Replacements in a nanobody against a DUF985 domain-containing protein

The target is a DUF985 domain-containing protein from Parvularculaceae: MRQLTAEDVIAEFRLLPHPFDGWYARIETSVAHPVRYHYLIRSGEYAAWHRTGGRLVVTHIDGAPLTLTLSDGGRATRSHILHESREHSCMVEDTEWRTWESLGHWSLMIVSAERKSHFLRWSLAPDDWHPEPG

The starting nanobody, numbered sequentially rather than by an antibody scheme: EVQLAESGGGLVEPGGSLRLSCAASGRTFSDLIMGWGRQAPGKQRELVATITSDGITRYVDSVKGRFTISRDNAKNTVYLQMNSLKPEDTAVYYCNAAYESEDDYLEFSWGQGTQVTVSS

Folding the sequences together gives this model.
Amino acid sequence: MRQLTAEDVIAEFRLLPHPFDGWYARIETSVAHPVRYHYLIRSGEYAAWHRTGGRLVVTHIDGAPLTLTLSDGGRATRSHILHESREHSCMVEDTEWRTWESLGHWSLMIVSAERKSHFLRWSLAPDDWHPEPG
Amino acid sequence: EVQLAESGGGLVEPGGSLRLSCAASGRTFSDLIMGWGRQAPGKQRELVATITSDGITRYVDSVKGRFTISRDNAKNTVYLQMNSLKPEDTAVYYCNAAYESEDDYLEFSWGQGTQVTVSS
């Protein structure tokens, strides 16, 4: 059977382009929280470094392994490789800058976002920003 | 709900310039993350540029150095200055606004689009 392409998955899940790279669609559920999204990253795409106003759980559900890179306060980074045979989900605190990228043609995740408990707004790092070296 | 109205598209020669404009209404403009996406024939819609309410900008690699996004909060308008245009920039360009809804983290609205055609 032919392997699915990123375009097949985007069409199947009716994903839309995310303003900060990648593809997403809200998952409608019977509960208001956590808010859940399908999120897809293709080869050569990456999420801009960003933070949100609430804790996230990022879960790999299909495709190639995903590298999730975190930085608390913009300091030294740590990385997780998410995939079904090892760590398949990771909790991200609202204070952590994060980015992610696929280690293959594409990776599909569910992102679960807790209700915002602080006034911290969605924050995007400039294109040339990087966490400080350790 | 956010209403978005794009303008400024047209036909231009390779190497030429265009400036797109998008007026936003329906929510406080200073709360919006504004941006531009594009969709070429036979391709999926892709991000081009974004600008946060406090002026942080992001561009896809294919347009860095050629395109500039800016905003005028007094006029509730976002702009895309496109220089050194190439045939591969041919697409419908869509204005986009992202905002935090009351119980959601981030929601998006897209405009109707404006055609940009780069050909000799």

The structures and binding effects described here, however plausible, are computed predictions and have not been measured.

Is changing the binder's phenylalanine 108 to isoleucine, in CDR3, likely to harm binding?

Prediction: No, it is likely beneficial. Ile108 touches target Pro19 and Tyr24 just as the phenylalanine does, so an aromatic ring seems unnecessary here, and binder Thr52 gains contact with target Phe20. This mutant becomes the parent, the best design so far, on which replacements are made until it is bettered.

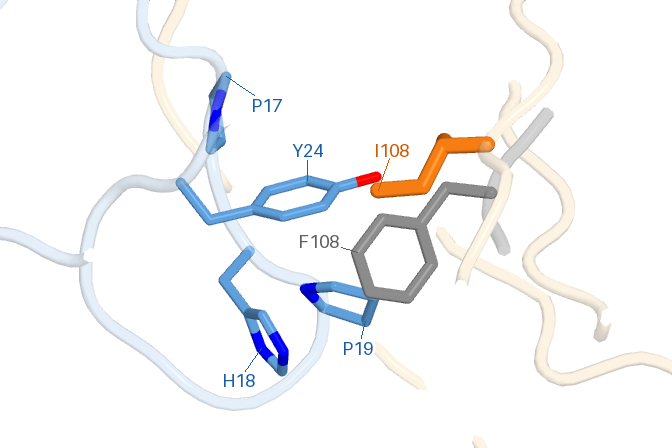
Phenylalanine 108 (old, gray) to isoleucine (new, orange), with target Pro17, His18, Pro19 and Tyr24 in blue. Each close-up shows one of several predicted models, with close polar atoms joined by dashes; the description keeps to bonds found in a majority of the models.

How would glutamate 100 to glutamine, serine 101 to leucine and aspartate 104 to proline, all in CDR3, change the interaction?

Prediction: They are expected to strengthen it greatly, and all three are kept. Position 100 leaves target His118 to hydrogen-bond with the backbone of target Thr52 and Trp122. Leu101 forms a backbone hydrogen bond to target Lys116, where serine has no steady partner. Position 104 moves from target His33 to nestle against target Thr52, Gly54, Leu56 and Ala113, an uncharged patch that plausibly suits proline better than a carboxylate. The credit belongs to the combination.

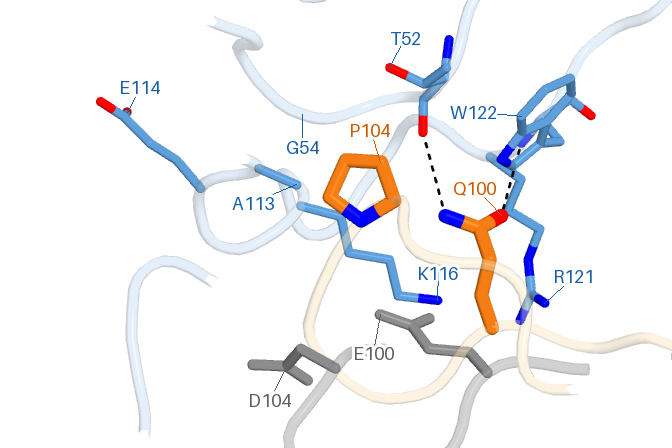
Aspartate 104 to proline and glutamate 100 to glutamine, old binder overlaid on the new pose, near target Thr52, Gly54 and Trp122.

Aspartate 103 to glutamate in CDR3: good idea or bad idea for binding?

Prediction: Neither, really. Modelled binding holds steady, and the parent stays. The longer side chain keeps target Val35, reaches Ala113 and Glu114, and hydrogen-bonds to His33. Binder Pro104, however, loses its backbone hydrogen bond to target Trp122, so gains and losses may cancel.

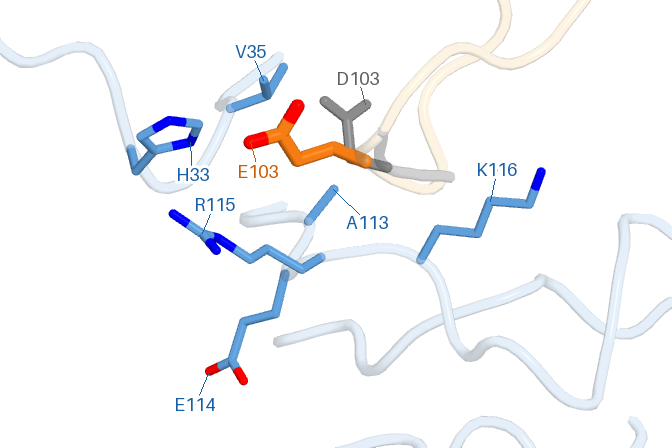
Aspartate 103 to glutamate, beside target His33, Val35, Ala113 and Glu114.

Is there any binding benefit from threonine 50 to isoleucine in CDR2?

Prediction: No benefit and no harm are expected, so threonine stays. Both side chains lie against target Pro19 and Phe20, but isoleucine cannot make threonine's hydrogen bond to the Pro19 backbone. New contacts from binder Ile33 and Thr52 to target Trp122 may compensate.

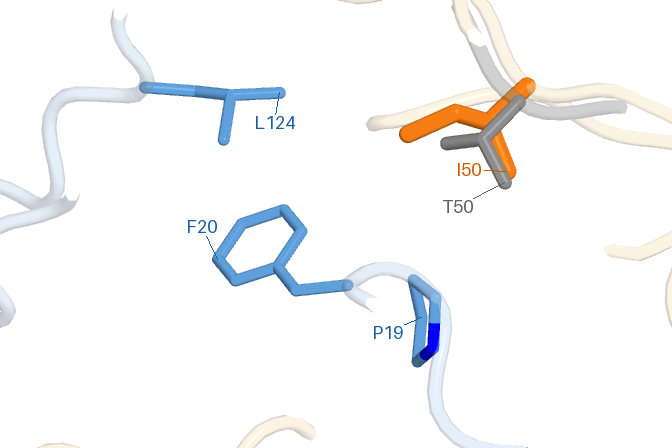
Threonine 50 to isoleucine, with target Pro19, Phe20 and Leu124.

Which bin fits isoleucine 33 to leucine in CDR1, with glutamate 102 to proline and leucine 106 to proline in CDR3: stronger binder, weaker binder or no change?

Prediction: A much weaker binder, as modelled, with no reliable placement on the target. In the parent, Ile33 touches target Phe20, Glu102 pairs with target Arg115, and the backbones of binder residues 102 and 106 hydrogen-bond to target Lys116 and Tyr24. Proline lacks an amide hydrogen and restricts the backbone, which might disrupt those bonds, but no single replacement can be blamed.

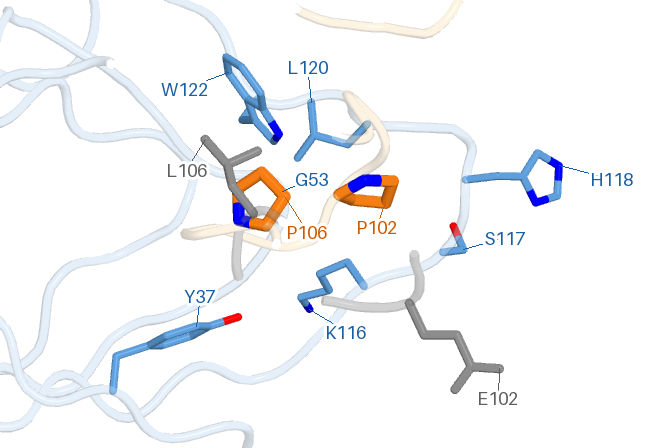
Leucine 106 to proline and glutamate 102 to proline, with target Tyr37, Lys116 and Trp122.

Where does a mutant with isoleucine 56 to valine in CDR2 and proline 104 to glycine in CDR3 land relative to the parent?

Prediction: Below it. The shorter Val56 keeps target Leu124 but loses Pro126. Gly104 gives up the patch around target Leu56 and only grazes Val35, Tyr37 and Arg115. Less nonpolar surface and a floppier loop could both contribute.

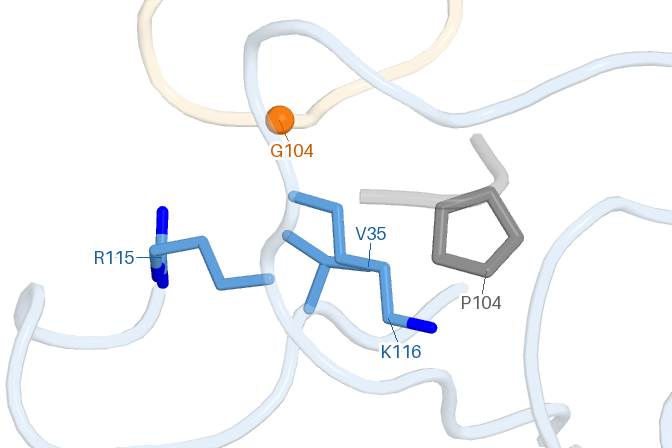
Proline 104 to glycine, old binder overlaid on the new pose, near target Val35, Arg115 and Lys116.

Is isoleucine 33 to tyrosine in CDR1 likely to harm binding?

Prediction: Yes, it is likely very harmful. Tyrosine keeps the contact with target Phe20 and even adds a hydrogen bond to the backbone of target Trp122. Yet binder Arg58 loses target Phe20 and its salt bridge to Asp21, and binder Leu106 loses target Pro19. The bulky ring may unseat other parts of the interface.

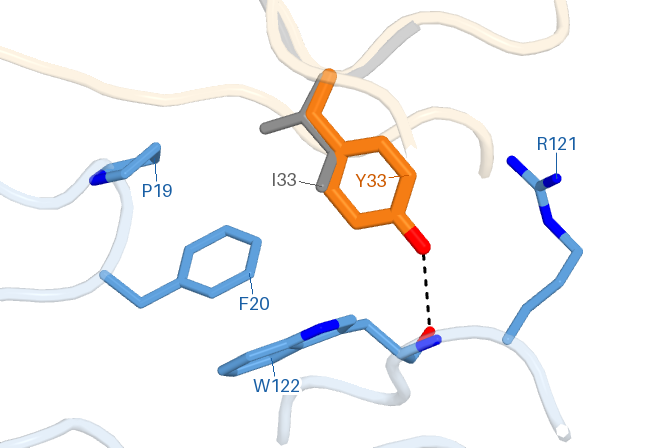
Isoleucine 33 to tyrosine, among target Pro19, Phe20, Arg121 and Trp122.

How would isoleucine 33 to methionine in CDR1 and proline 104 to aspartate in CDR3 change the interaction?

Prediction: They are expected to weaken it greatly. Met33 adds target Pro19 and Trp122 to the Phe20 contact, but Asp104 abandons proline's patch to hydrogen-bond with target His33. Binder Thr50 and Thr52 also lose target Phe20. A charge at 104 may fit poorly, though methionine's share cannot be separated.

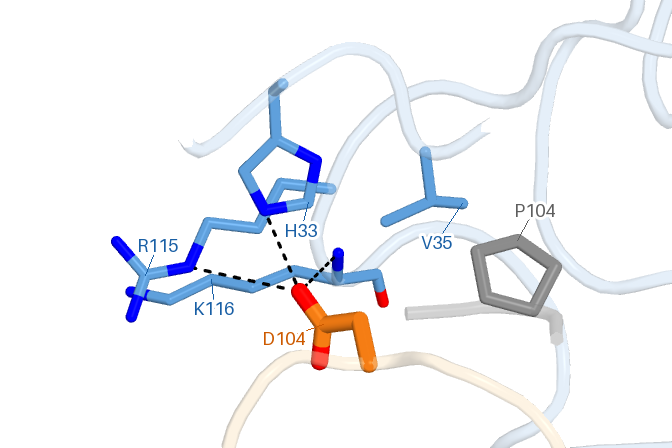
Proline 104 to aspartate, old binder overlaid on the new pose, near target His33, Val35 and Arg115.

Leucine 106 to isoleucine in CDR3: good idea or bad idea for binding?

Prediction: Bad idea; computed binding drops. The backbone hydrogen bond to target Tyr24 and the contact with Trp122 survive, but the side chain no longer meets target Pro19 and Phe20. Shape appears to matter here, since isoleucine is equally large but branches closer to the backbone.

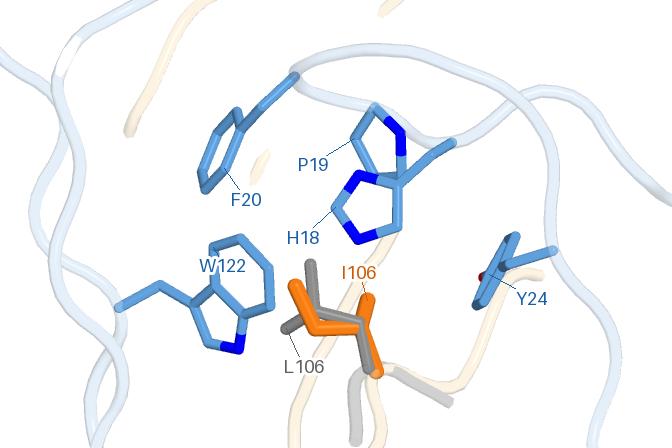
Leucine 106 to isoleucine, with target Pro19, Phe20, Tyr24 and Trp122.

Is there any binding benefit from glutamate 102 to glutamine, aspartate 103 to glutamate and proline 104 to leucine in CDR3?

Prediction: None. The set is a predicted liability. Neutral Gln102 loses the salt bridge to target Arg115 and merely brushes Lys116, while Glu103 gains a bridge to target Arg26. Leu104 covers much of proline's patch but misses target Thr52. Since Glu103 alone changes little, the cost probably involves position 102, 104 or both.

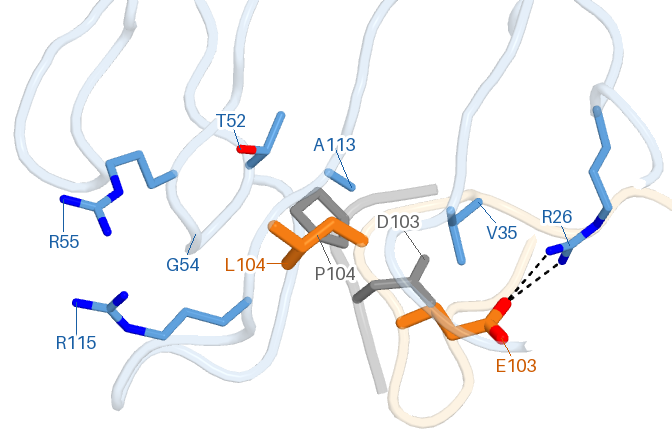
Proline 104 to leucine and aspartate 103 to glutamate, near target Arg26, Val35, Gly54 and Ala113.

Does glutamine 100 to glutamate in CDR3 sort as a stronger binder, a weaker binder or no change?

Prediction: A much weaker binder is expected. Restoring the starting residue keeps contact with target Trp122 and makes a salt bridge to Lys116, but forfeits the hydrogen bonds to the backbone of target Thr52 and Trp122. Glutamine's amide can donate to backbone carbonyls and a carboxylate cannot, which probably explains the preference.

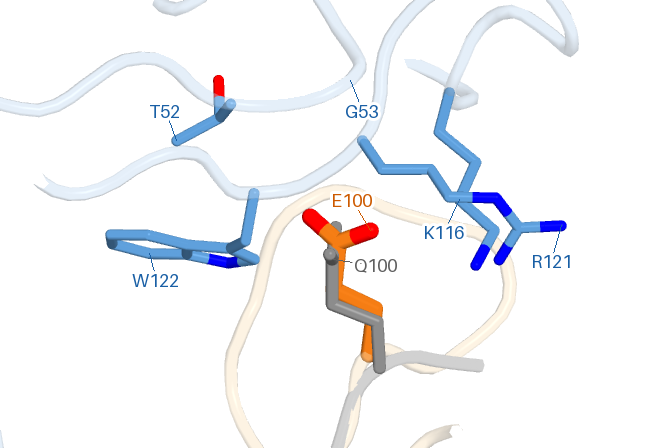
Glutamine 100 to glutamate, beside target Thr52, Lys116 and Trp122.

Where does the mutant with arginine 58 to glutamine, in CDR2, land relative to the parent?

Prediction: Far below it. Arg58 forms salt bridges with target Asp21 and Asp127 and rests against Phe20 and Ala48. The mutant yields no trustworthy bound structure, so its contacts are unknown, but removing the positive charge between two acids is a likely cause.

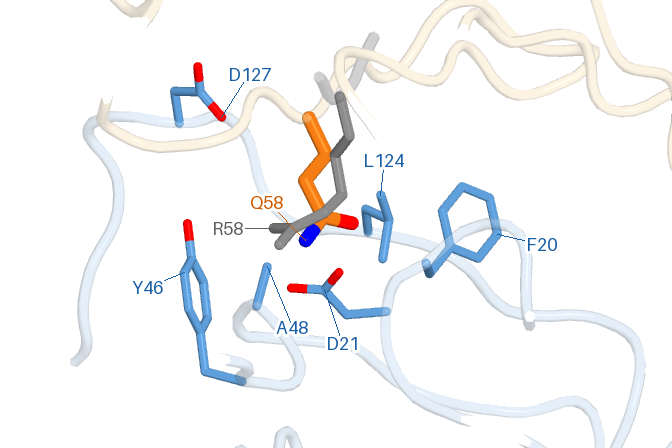
Arginine 58 to glutamine, with target Phe20, Asp21, Ala48 and Asp127.

Is leucine 101 to alanine in CDR3 likely to harm binding?

Prediction: Yes, the predicted harm is large. Leu101 engages target Lys116 only through its backbone, and Ala101 has no lasting contact. Binder Glu102 also loses its backbone bond to that lysine, and Pro104 loses target Thr52. The larger side chain may act indirectly, by supporting the loop's shape.

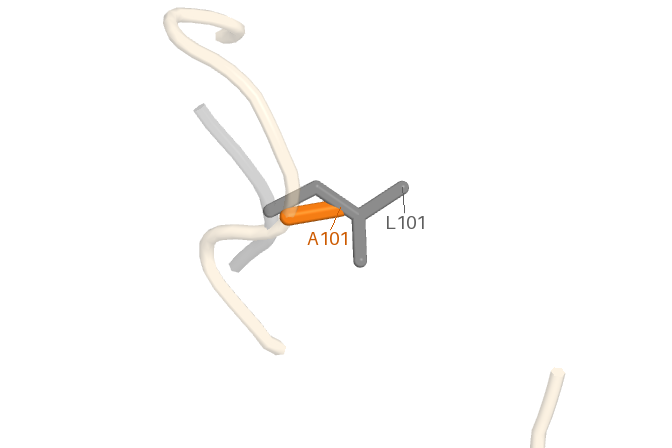
Leucine 101 to alanine, with no target residue near enough to draw.

How would proline 104 to aspartate and tyrosine 105 to glutamate, both in CDR3, change the interaction?

Prediction: They would weaken the modelled interaction sharply. Asp104 touches only target Gly53 and Gly54. Glu105 forms a salt bridge with target Arg26 but surrenders tyrosine's contacts with Tyr24, Val35 and Tyr37, and CDR2 loses contacts with target Phe20. Together, the acids seem poor substitutes for the two rings.

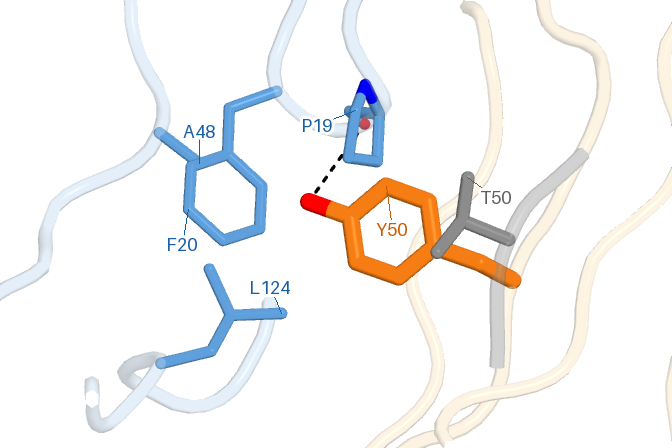
Threonine 50 to tyrosine, with target Pro19, Phe20, Ala48 and Leu124.

Proline 104 to aspartate with tyrosine 105 to glutamate is followed here by a separate mutant of the same parent, tried just before it. Threonine 50 to tyrosine in CDR2 with glutamate 107 to tryptophan in CDR3: good idea or bad idea for binding?

Prediction: Bad idea; computed binding drops steeply, and no dependable pose emerges. In the parent, Thr50 sits against target Pro19 and Phe20, and Glu107 forms a salt bridge with target Arg26. Tyrosine may be too big for a site that tolerates isoleucine, and tryptophan removes the charge pair. Either could be responsible.

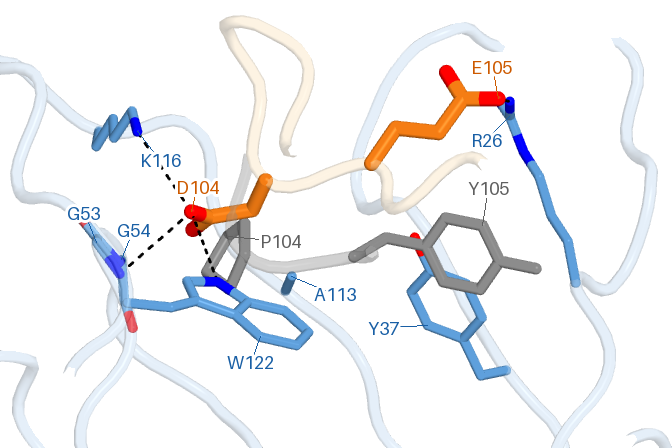
Proline 104 to aspartate and tyrosine 105 to glutamate, near target Arg26, Tyr37, Gly53 and Gly54.

Is there any binding benefit from leucine 101 to isoleucine in CDR3?

Prediction: Neither benefit nor harm is expected, and leucine stays. Like alanine, isoleucine lacks the backbone hydrogen bond to target Lys116, so that bond alone cannot explain alanine's result. Here the neighbouring loop contacts survive, suggesting that nonpolar bulk is what counts.

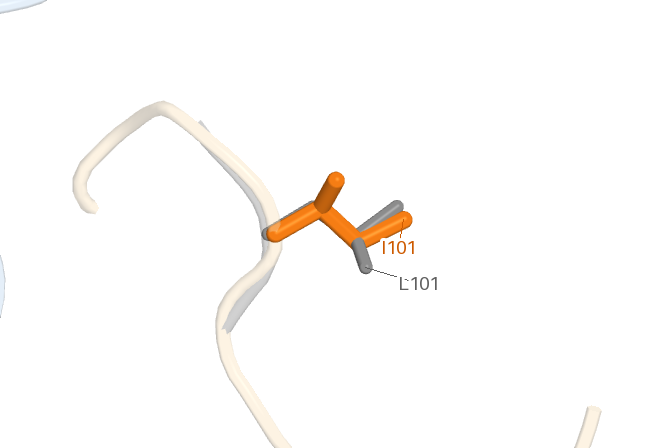
Leucine 101 to isoleucine, with no target residue near enough to draw.

Which bin fits leucine 101 to arginine with proline 104 to glycine, both in CDR3: stronger binder, weaker binder or no change?

Prediction: A much weaker binder, as computed. Arg101 loses the bond to target Lys116 and brings its positive charge near target Arg26. Gly104 leaves proline's patch and only skims target Val35 and Tyr37, while binder Glu102 loses its bridge to target Arg115. Repulsion and loop flexibility may compound each other.

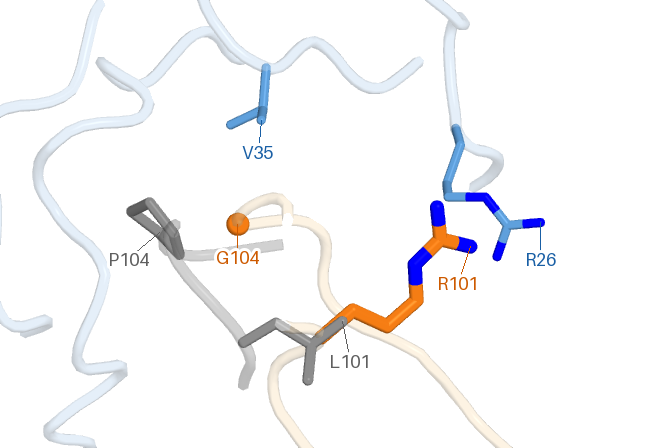
Proline 104 to glycine and leucine 101 to arginine, old binder overlaid on the new pose, near target Arg26 and Val35.

Where does a mutant with aspartate 103 to asparagine and isoleucine 108 to glutamine, both in CDR3, land relative to the parent?

Prediction: Above it, and both replacements are kept. Whereas Asp103 only touches target Val35, Asn103 hydrogen-bonds to target Ser117 and the backbone of Phe119 and Arg121. Gln108 gives up target Pro19 but stays against Tyr24, hydrogen-bonding to it and to the backbone of target Pro17. Both amides appear to find polar partners, though their separate contributions are unknown.

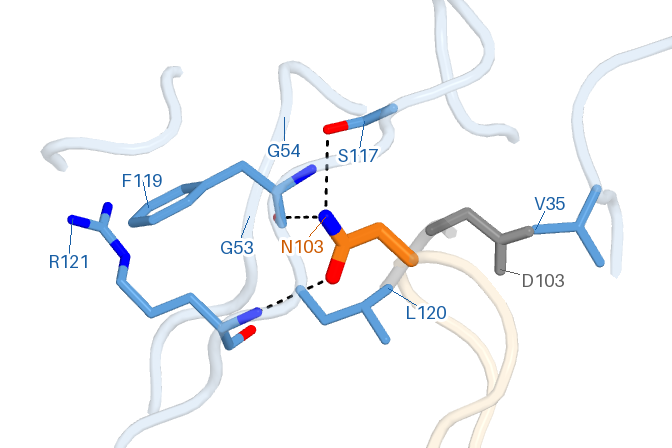
Aspartate 103 to asparagine, with target Gly53, Ser117, Phe119 and Arg121.

This mutant is the best design overall, predicted to bind far better than the start, and carries Gln100, Leu101, Asn103, Pro104 and Gln108: EVQLAESGGGLVEPGGSLRLSCAASGRTFSDLIMGWGRQAPGKQRELVATITSDGITRYVDSVKGRFTISRDNAKNTVYLQMNSLKPEDTAVYYCNAAYQLENPYLEQSWGQGTQVTVSS

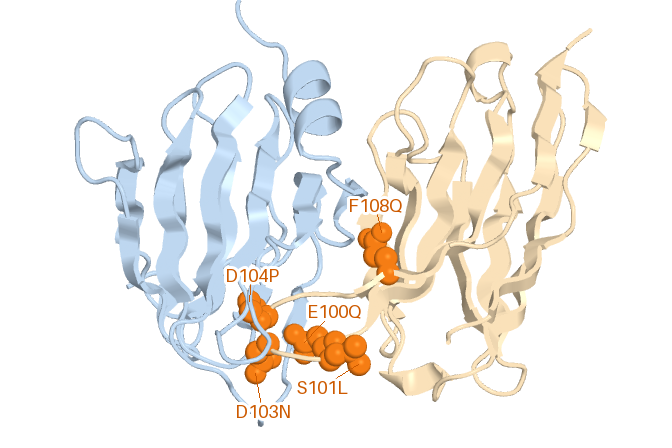
The whole final complex, target pale blue and binder pale orange, with side chains that differ from the start as orange spheres.

Against this target, the predictions favor a CDR3 with neutral amides that reach the target's backbone: glutamine at 100 and, tested only together, asparagine at 103 and glutamine at 108. They favor leucine or isoleucine at 101, and leucine at 106 against target Pro19 and Phe20. Binder Pro104 and Tyr105 make broad contacts, and Glu102 and Glu107 pair with target Lys116 and Arg26 in the final model, although none of these four is tested alone. Outside CDR3, the preference is for arginine at 58 between target Asp21 and Asp127, isoleucine at 33, and threonine or isoleucine at 50.

The predictions argue against an acid at 100, alanine at 101, tyrosine at 33, isoleucine at 106 and loss of the charge at 58. With less certainty, because the replacements come in combinations, they also disfavor prolines at 102 and 106, large aromatics at 50 and 107, and giving up the rings at 104 and 105.